# Exploring a minibinder's interface with a Bacteroidota four helix bundle

The surface this binder covered was mostly helical, with exposed phenylalanines and a glycine set among small polar side chains and a mix of charges. It belonged to a four helix bundle protein from Bacteroidota.

Target sequence: MTASCFEELEIWKRSREIVKNIYLDFSEIKDFEFRNQIYSTGYSIMNNISEGFGRESKKEFIRFLDFSKGSSWEDKNMYYIAEVVGYIDSEIAKKRREACEFEKNSIAKLMGYLKPTNK

Starting minibinder, 76 residues: MTPKEAREKAEKLNVPQLLDFYDELRMAGAPKRLAEIAYLAIEEKAANLPESTKKKIYDRAFEIDDEAEEKARRAQ

A model of the two together, with the target as the first chain:
Amino acid sequence: MTASCFEELEIWKRSREIVKNIYLDFSEIKDFEFRNQIYSTGYSIMNNISEGFGRESKKEFIRFLDFSKGSSWEDKNMYYIAEVVGYIDSEIAKKRREACEFEKNSIAKLMGYLKPTNK
Amino acid sequence: MTPKEAREKAEKLNVPQLLDFYDELRMAGAPKRLAEIAYLAIEEKAANLPESTKKKIYDRAFEIDDEAEEKARRAQ
């Protein structure tokens, strides 16, 4: 990986878009517990990418990417919850879940690239 | 367990206890958000410890990560 800063990472750029969409989708809802939880989930995706990139070891980077990957998966699930309870249109929720899954898969791919071959 | 509950628990634990909590979460396959909370608490509470002590803490956390990753690989 030859990125010179975390802003160059595609996974970071996508995490920023994910966070922006979370705010777009839920800023006006009255279920503050749900909103705070999904906001926190979005922050976790984005912050762990930048935090991991700043670490001196690839193993630390992988650990933080794993946290980010987990939050991407959680975010996908929360868009199911939002759809079930009627906070978001089904077609929008589907698009958001697809973005979450794409992000999760992209993070996993970077993690695989960073890991040594199996011993 | 919720993220709020995990943060409240982590606040009351010392570094060895947090490493045990992290270990439990990783080995159980708990949501990564909970493992993240435990790990960040470890770093926060270890921030002012001597570097040799931090190295031992980091080494232990890497062992936990490796074992959890190996367990997940075997389950595939």

Each round applied one or more swaps to the best design so far, called the reference. All structures and outcomes came from computation, with nothing measured in the lab.

## Round 1: F62D

F62D, in the binder's fourth helix, gave a poorer predicted binder than the starting design. Phe62 had rested against the target's Lys59, Glu60 and Arg63, whose side chains offer nonpolar stems beneath their charged tips. Losing that cover may have been costly in this design, though the variant could not be placed reliably on the target. The swap was dropped.

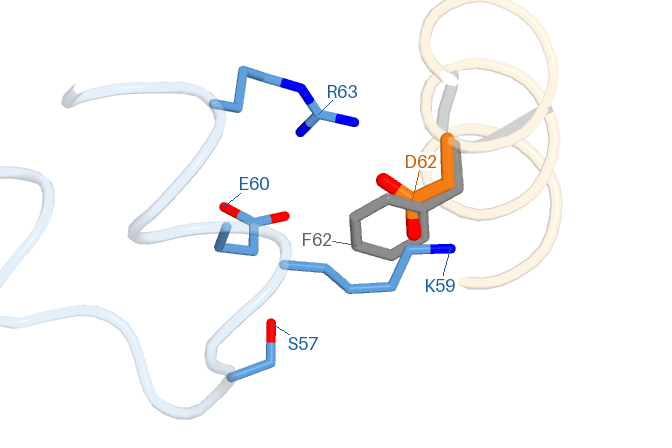
F62D laid onto the earlier pose, with the old side chain gray, the new one orange, and target Ser57, Lys59, Glu60 and Arg63 blue. These views use one predicted model apiece and draw its polar contacts as dashes; only those that persist from model to model count as bonds in the text.

## Round 2: R26F

With R26F in the second helix, predicted binding was about unchanged. The binder's Arg26 had only grazed the target's Asp66, so there may have been little contact to lose. The variant's placement was uncertain, and the starting design remained the reference.

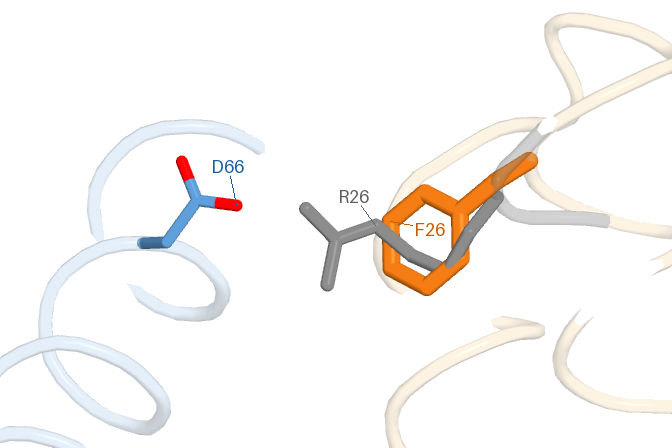
R26F beside the target's Asp66.

## Round 3: E36H

The third-helix swap E36H made a poorer predicted binder and was discarded. The binder's Glu36 had hydrogen-bonded to the target's Ser44 and Asn48 while lying against Phe67. No dependable pose emerged with histidine, whose ring probably could not reproduce the reach and bonding geometry of glutamate.

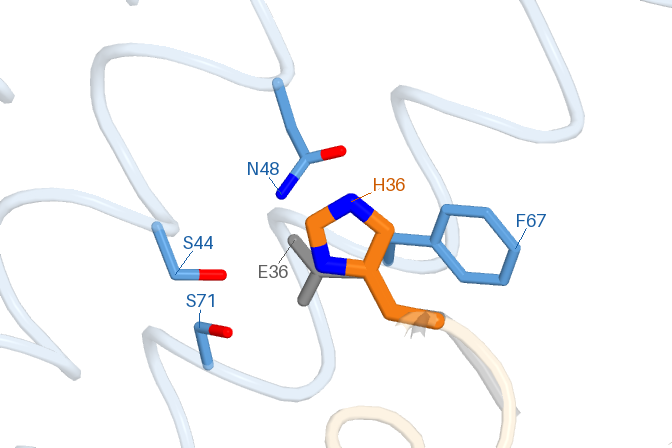
E36H with target Ser44, Asn48, Phe67 and Ser71.

## Round 4: R26A

R26A produced a poorer predicted binder, so the reference stood. The faint contact between binder Arg26 and target Asp66 did not explain this, since phenylalanine had been tolerated. Side chain size may have mattered, but there was no trustworthy pose to check.

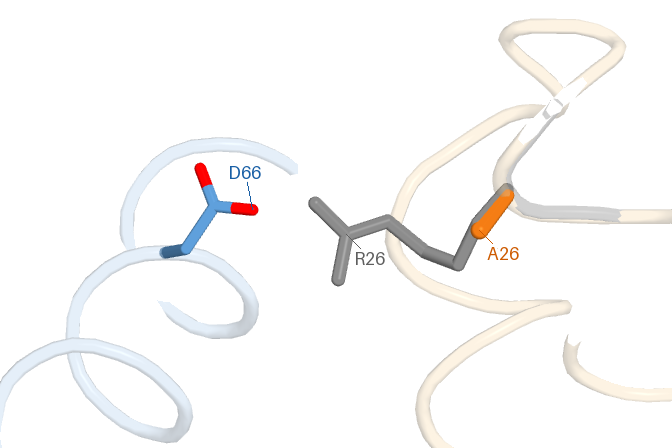
R26A overlaid on the earlier pose near target Asp66.

## Round 5: K32M

K32M, in the third helix, yielded a far better predicted binder and became the reference. The binder's Lys32 had formed a salt bridge with target Asp66 and packed against both it and Gly70. Methionine gave up the bridge, kept the packing and also reached Phe67.

Glycine leaves a shallow hollow on a helix, and a flexible, nonpolar side chain plausibly suited this one, next to an aromatic ring. A close approach between like charges, binder Glu43 and target Glu51, also disappeared.

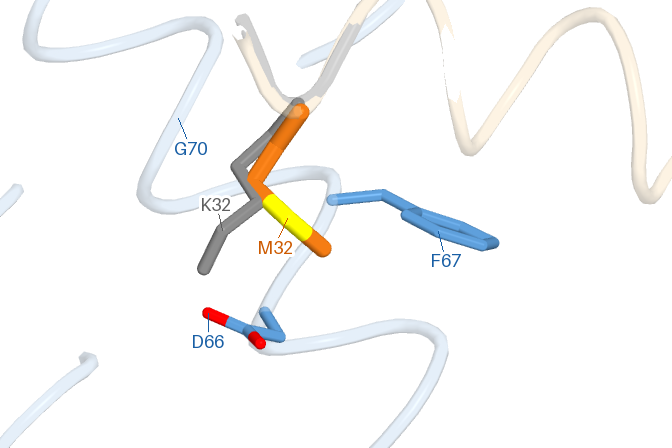
K32M with the target's Asp66, Phe67 and Gly70.

## Round 6: F62D

On the design carrying Met32, F62D gave a comparable predicted binder and was not kept. Where phenylalanine had leaned on target Lys59, Glu60 and Arg63, aspartate packed only against Lys59 and formed a salt bridge with Arg63. The charge pair seemingly offset the lost packing. Set beside round 1, this showed how a swap's effect could depend on the rest of the binder.

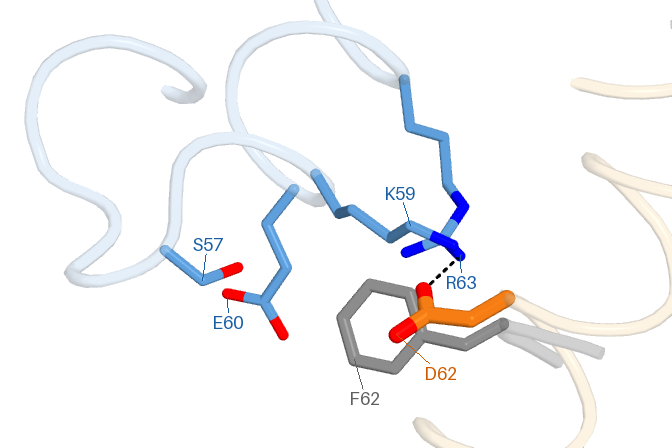
F62D among target Ser57, Lys59, Glu60 and Arg63.

## Round 7: A61L/D66Y

The fourth-helix pair A61L/D66Y made a far poorer predicted binder and was set aside. At binder position 61, leucine brushed target Arg63 just as alanine had. The binder's Asp66 had formed a salt bridge with target Lys59, whereas tyrosine found no lasting partner. The lost bridge was a plausible cause, but leucine's extra bulk could also have contributed.

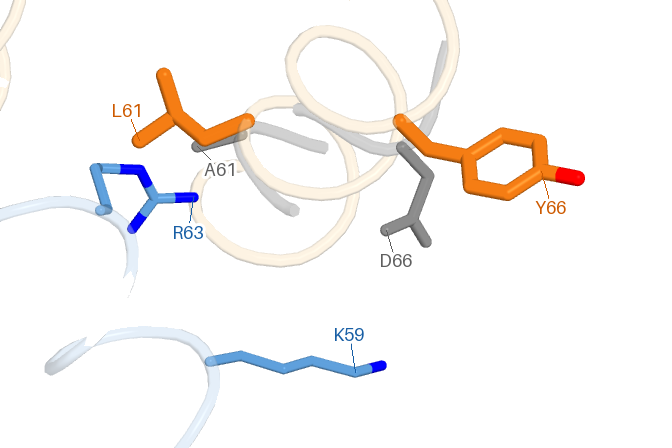
A61L/D66Y with target Lys59 and Arg63.

## Round 8: R33H/E43W

A far poorer predicted binder came from R33H/E43W, both in the third helix. In the reference, binder Arg33 hydrogen-bonded to target Ser40 and lay against Ser44, while binder Glu43 formed a salt bridge with target Arg55. Both swaps replaced flexible, charged side chains with rings, and either could have caused the loss of a reliable pose. Neither was retained.

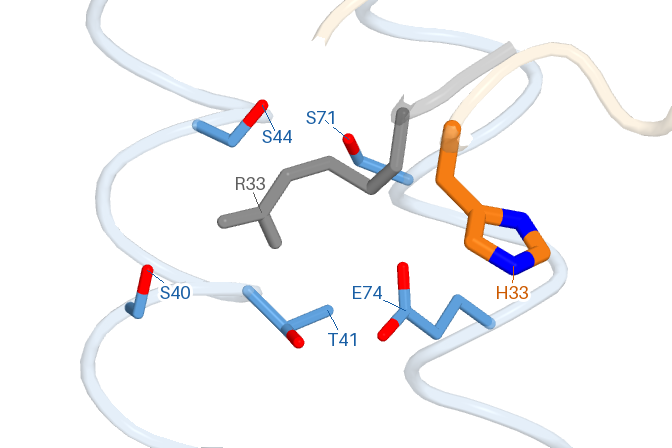
R33H with target Ser40, Thr41, Ser44, Ser71 and Glu74.

## Round 9: Y58S

Y58S, in the fourth helix, resulted in a better predicted binder and was carried forward. The binder's Tyr58 had made no consistent contact with the target, and serine only skimmed the target's Arg63. So slight a contact did not explain the gain, although removing a large ring may have let the neighboring residues settle.

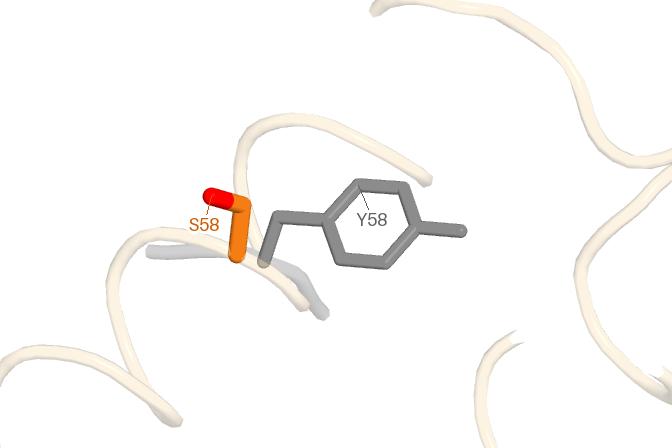
Y58S, with no target residue close enough to be drawn.

## Round 10: R26M/F62D

Together, R26M/F62D made a better predicted binder, and both joined the reference. By this stage binder Arg26 had a salt bridge with target Asp66, and methionine left no steady contact in its place. Binder Asp62 again traded phenylalanine's broad packing for contact with target Lys59 and a salt bridge to Arg63.

Elsewhere, the backbone of binder Ala61 gained a hydrogen bond to target Arg63, while binder Glu43 came near the like-charged target Glu51. F62D had never helped alone, but Ser58 was now present too, so the gain could not be assigned to either swap.

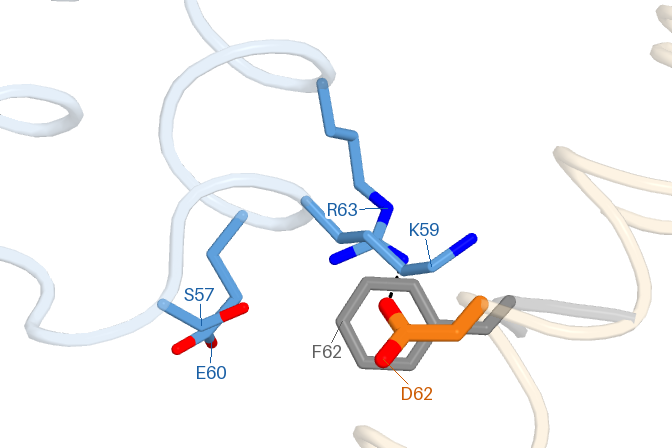
The F62D swap near target Ser57, Lys59, Glu60 and Arg63.

## Round 11: A61G

The A61G variant was a far poorer predicted binder and went no further. Glycine kept the backbone hydrogen bond to target Arg63, so the contacts offered no explanation. One possibility was that the binder's fourth helix needed alanine's methyl group, since glycine makes a backbone more flexible and generally weakens helices.

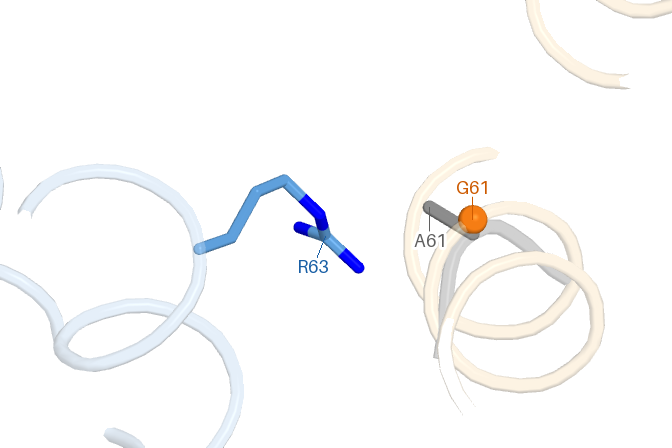
A61G next to the target's Arg63.

## Round 12: Q17E/L40K

Q17E/L40K gave a better predicted binder, which took over as the reference. Position 17, in the binder's second helix, had no persistent target contact before or after. In the third helix, Leu40 had by now been only brushing target Phe64. Lysine packed against that ring, hydrogen-bonded to target Asn48 and formed a salt bridge with Glu51. Binder Met32 also regained its packing on target Gly70.

Lysine's nonpolar stem and charged tip seemed well matched to a spot where aromatic surface met polar side chains. That made L40K the likelier contributor, though it was never tested alone.

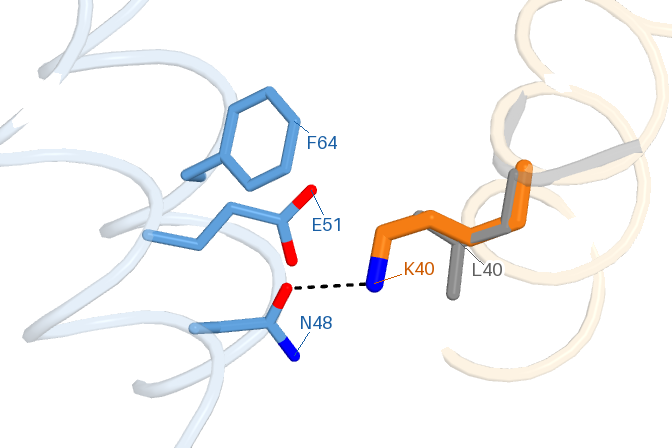
L40K with target Asn48, Glu51 and Phe64.

## Round 13: Y22F/R33L

Combining Y22F/R33L led to a far poorer predicted binder, and the reference held. Binder Tyr22, in the second helix, had packed against target Phe67. Binder Arg33 had by then been hydrogen-bonding to target Thr41 and pairing with Glu74.

Leucine could supply neither polar interaction, whereas phenylalanine preserved tyrosine's ring. This pointed toward R33L, but with no credible pose and no single swap to compare, the missing hydroxyl could not be ruled out.

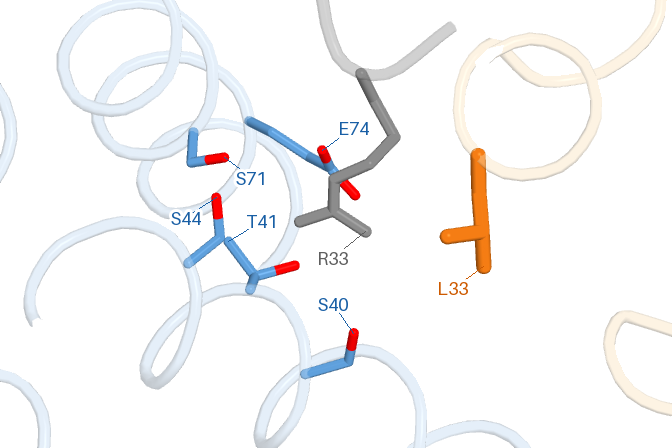
R33L laid onto the earlier pose, with target Ser40, Thr41, Ser44, Ser71 and Glu74.

## Round 14: E36V

E36V turned the reference into a far poorer predicted binder and was rejected. Valine's side chain could not replace the hydrogen bonds from binder Glu36 to target Ser44 and Asn48, and the variant had no well-defined placement. Along with the histidine result, this suggested that the position needed glutamate's polar tip as well as packing against target Phe67.

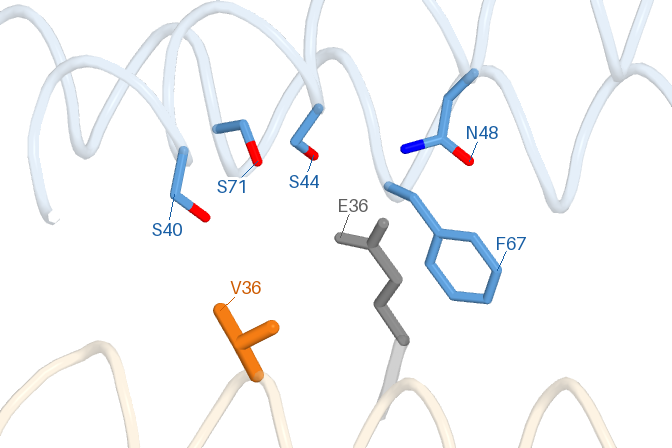
E36V overlaid on the earlier pose, with target Ser40, Ser44, Asn48, Phe67 and Ser71.

## Round 15: M32R/Y39E

With M32R/Y39E, the design was a far poorer predicted binder, and both swaps were dropped. Binder Met32 had covered target Asp66, Phe67 and Gly70. Binder Tyr39, also in the third helix, had lain across target Arg63, Phe64 and Phe67 and hydrogen-bonded to the arginine. The variant lacked a reliable pose, perhaps because charged groups now faced the aromatic patch, though each swap's share remained unknown.

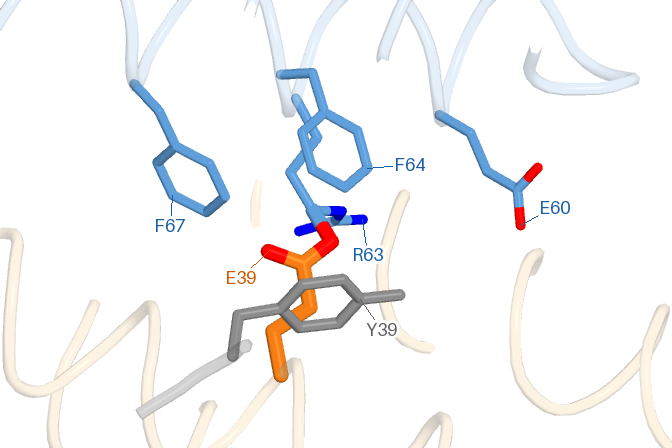
Y39E with target Glu60, Arg63, Phe64 and Phe67.

## Round 16: A61Q

A61Q made a far poorer predicted binder and was not adopted. The binder shifted on the target, and its backbone hydrogen bond to target Arg63 dwindled to a glancing contact. Binder Glu43 moved away from the like-charged target Glu60, evidently without compensating. Glutamine may have been too large here, a reading consistent with the earlier variant containing Leu61.

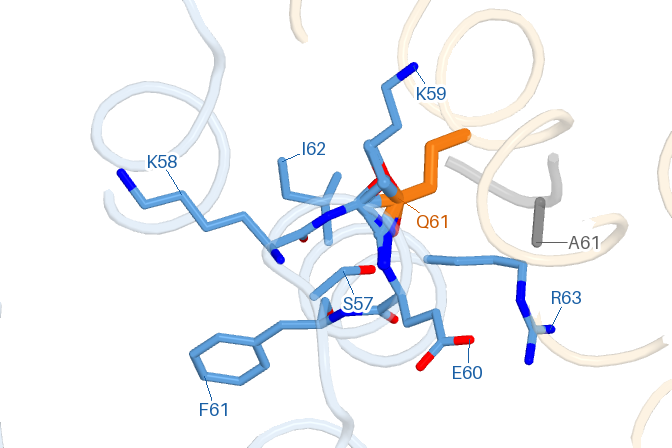
A61Q with the old binder laid onto the new pose, alongside target residues Ser57 through Arg63.

## Round 17: M32F/K40F

The double swap M32F/K40F produced a far poorer predicted binder, leaving the reference in place. Phenylalanine could not reproduce the bonds from binder Lys40 to target Asn48 and Glu51, and a rigid ring may have fitted less easily than binder Met32 over target Gly70. The swaps were not tested separately, and no dependable pose was available to clarify their effects.

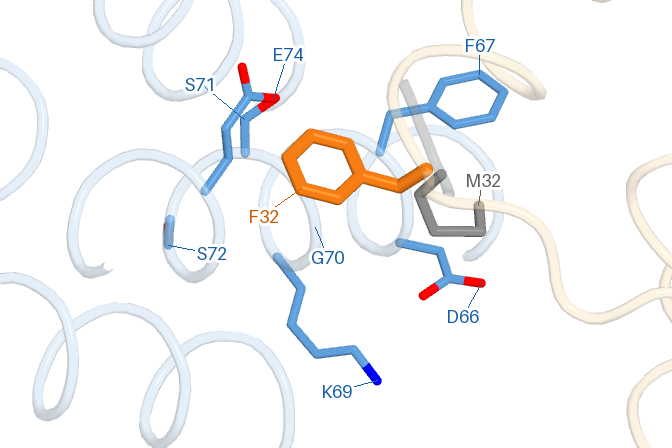
M32F laid onto the earlier pose, with target residues including Asp66, Phe67, Gly70 and Glu74.

## The final design: Q17E/R26M/K32M/L40K/Y58S/F62D

The best design overall was the reference from round 12. It was a far better predicted binder than the start, and its interface was modelled with confidence.

Final sequence: MTPKEAREKAEKLNVPELLDFYDELMMAGAPMRLAEIAYKAIEEKAANLPESTKKKISDRADEIDDEAEEKARRAQ

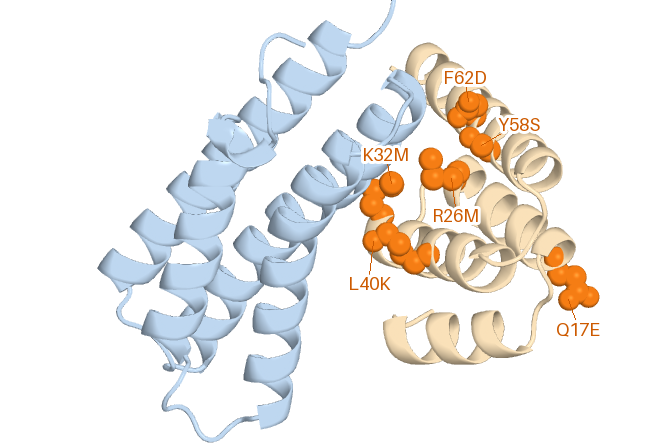
The whole final complex, with the target pale blue, the binder pale orange and the side chains that differ from the start shown as orange spheres.

## What this target wants from a binder

The predictions favored a third helix that covered the target's aromatic patch while satisfying the polar groups around it. Flexible, nonpolar Met32 over target Phe67 and Gly70 gave the clearest single gain. The binder's Tyr39 lay across target Phe64 and Phe67, with Tyr22 joining from the second helix.

Around that patch, the favored side chains were long and charged. Binder Glu36 reached target Ser44 and Asn48, binder Lys40 reached target Asn48 and Glu51, and binder Arg33 reached target Thr41 and Glu74. Binder Glu43 paired with target Arg55 despite acidic neighbors. Of these, only Glu36 was probed by single swaps.

On the fourth helix, the predictions favored a small, helix-forming alanine at position 61, its backbone bonded to target Arg63, and serine over tyrosine at 58. Acidic residues met the target's positive charges: binder Asp62 and Asp65 paired with target Arg63, binder Asp66 with target Lys59, and binder Glu69 with target Lys115. The value of Asp62 depended on the surrounding sequence.

The predictions argued against histidine or valine at binder position 36, glycine or glutamine at 61 and, in the starting design, alanine at 26. Less directly, the paired swaps cautioned against putting charges onto the aromatic patch or trading the binder's salt bridges to target Glu51, Arg55, Lys59 and Glu74 for bulky, uncharged side chains.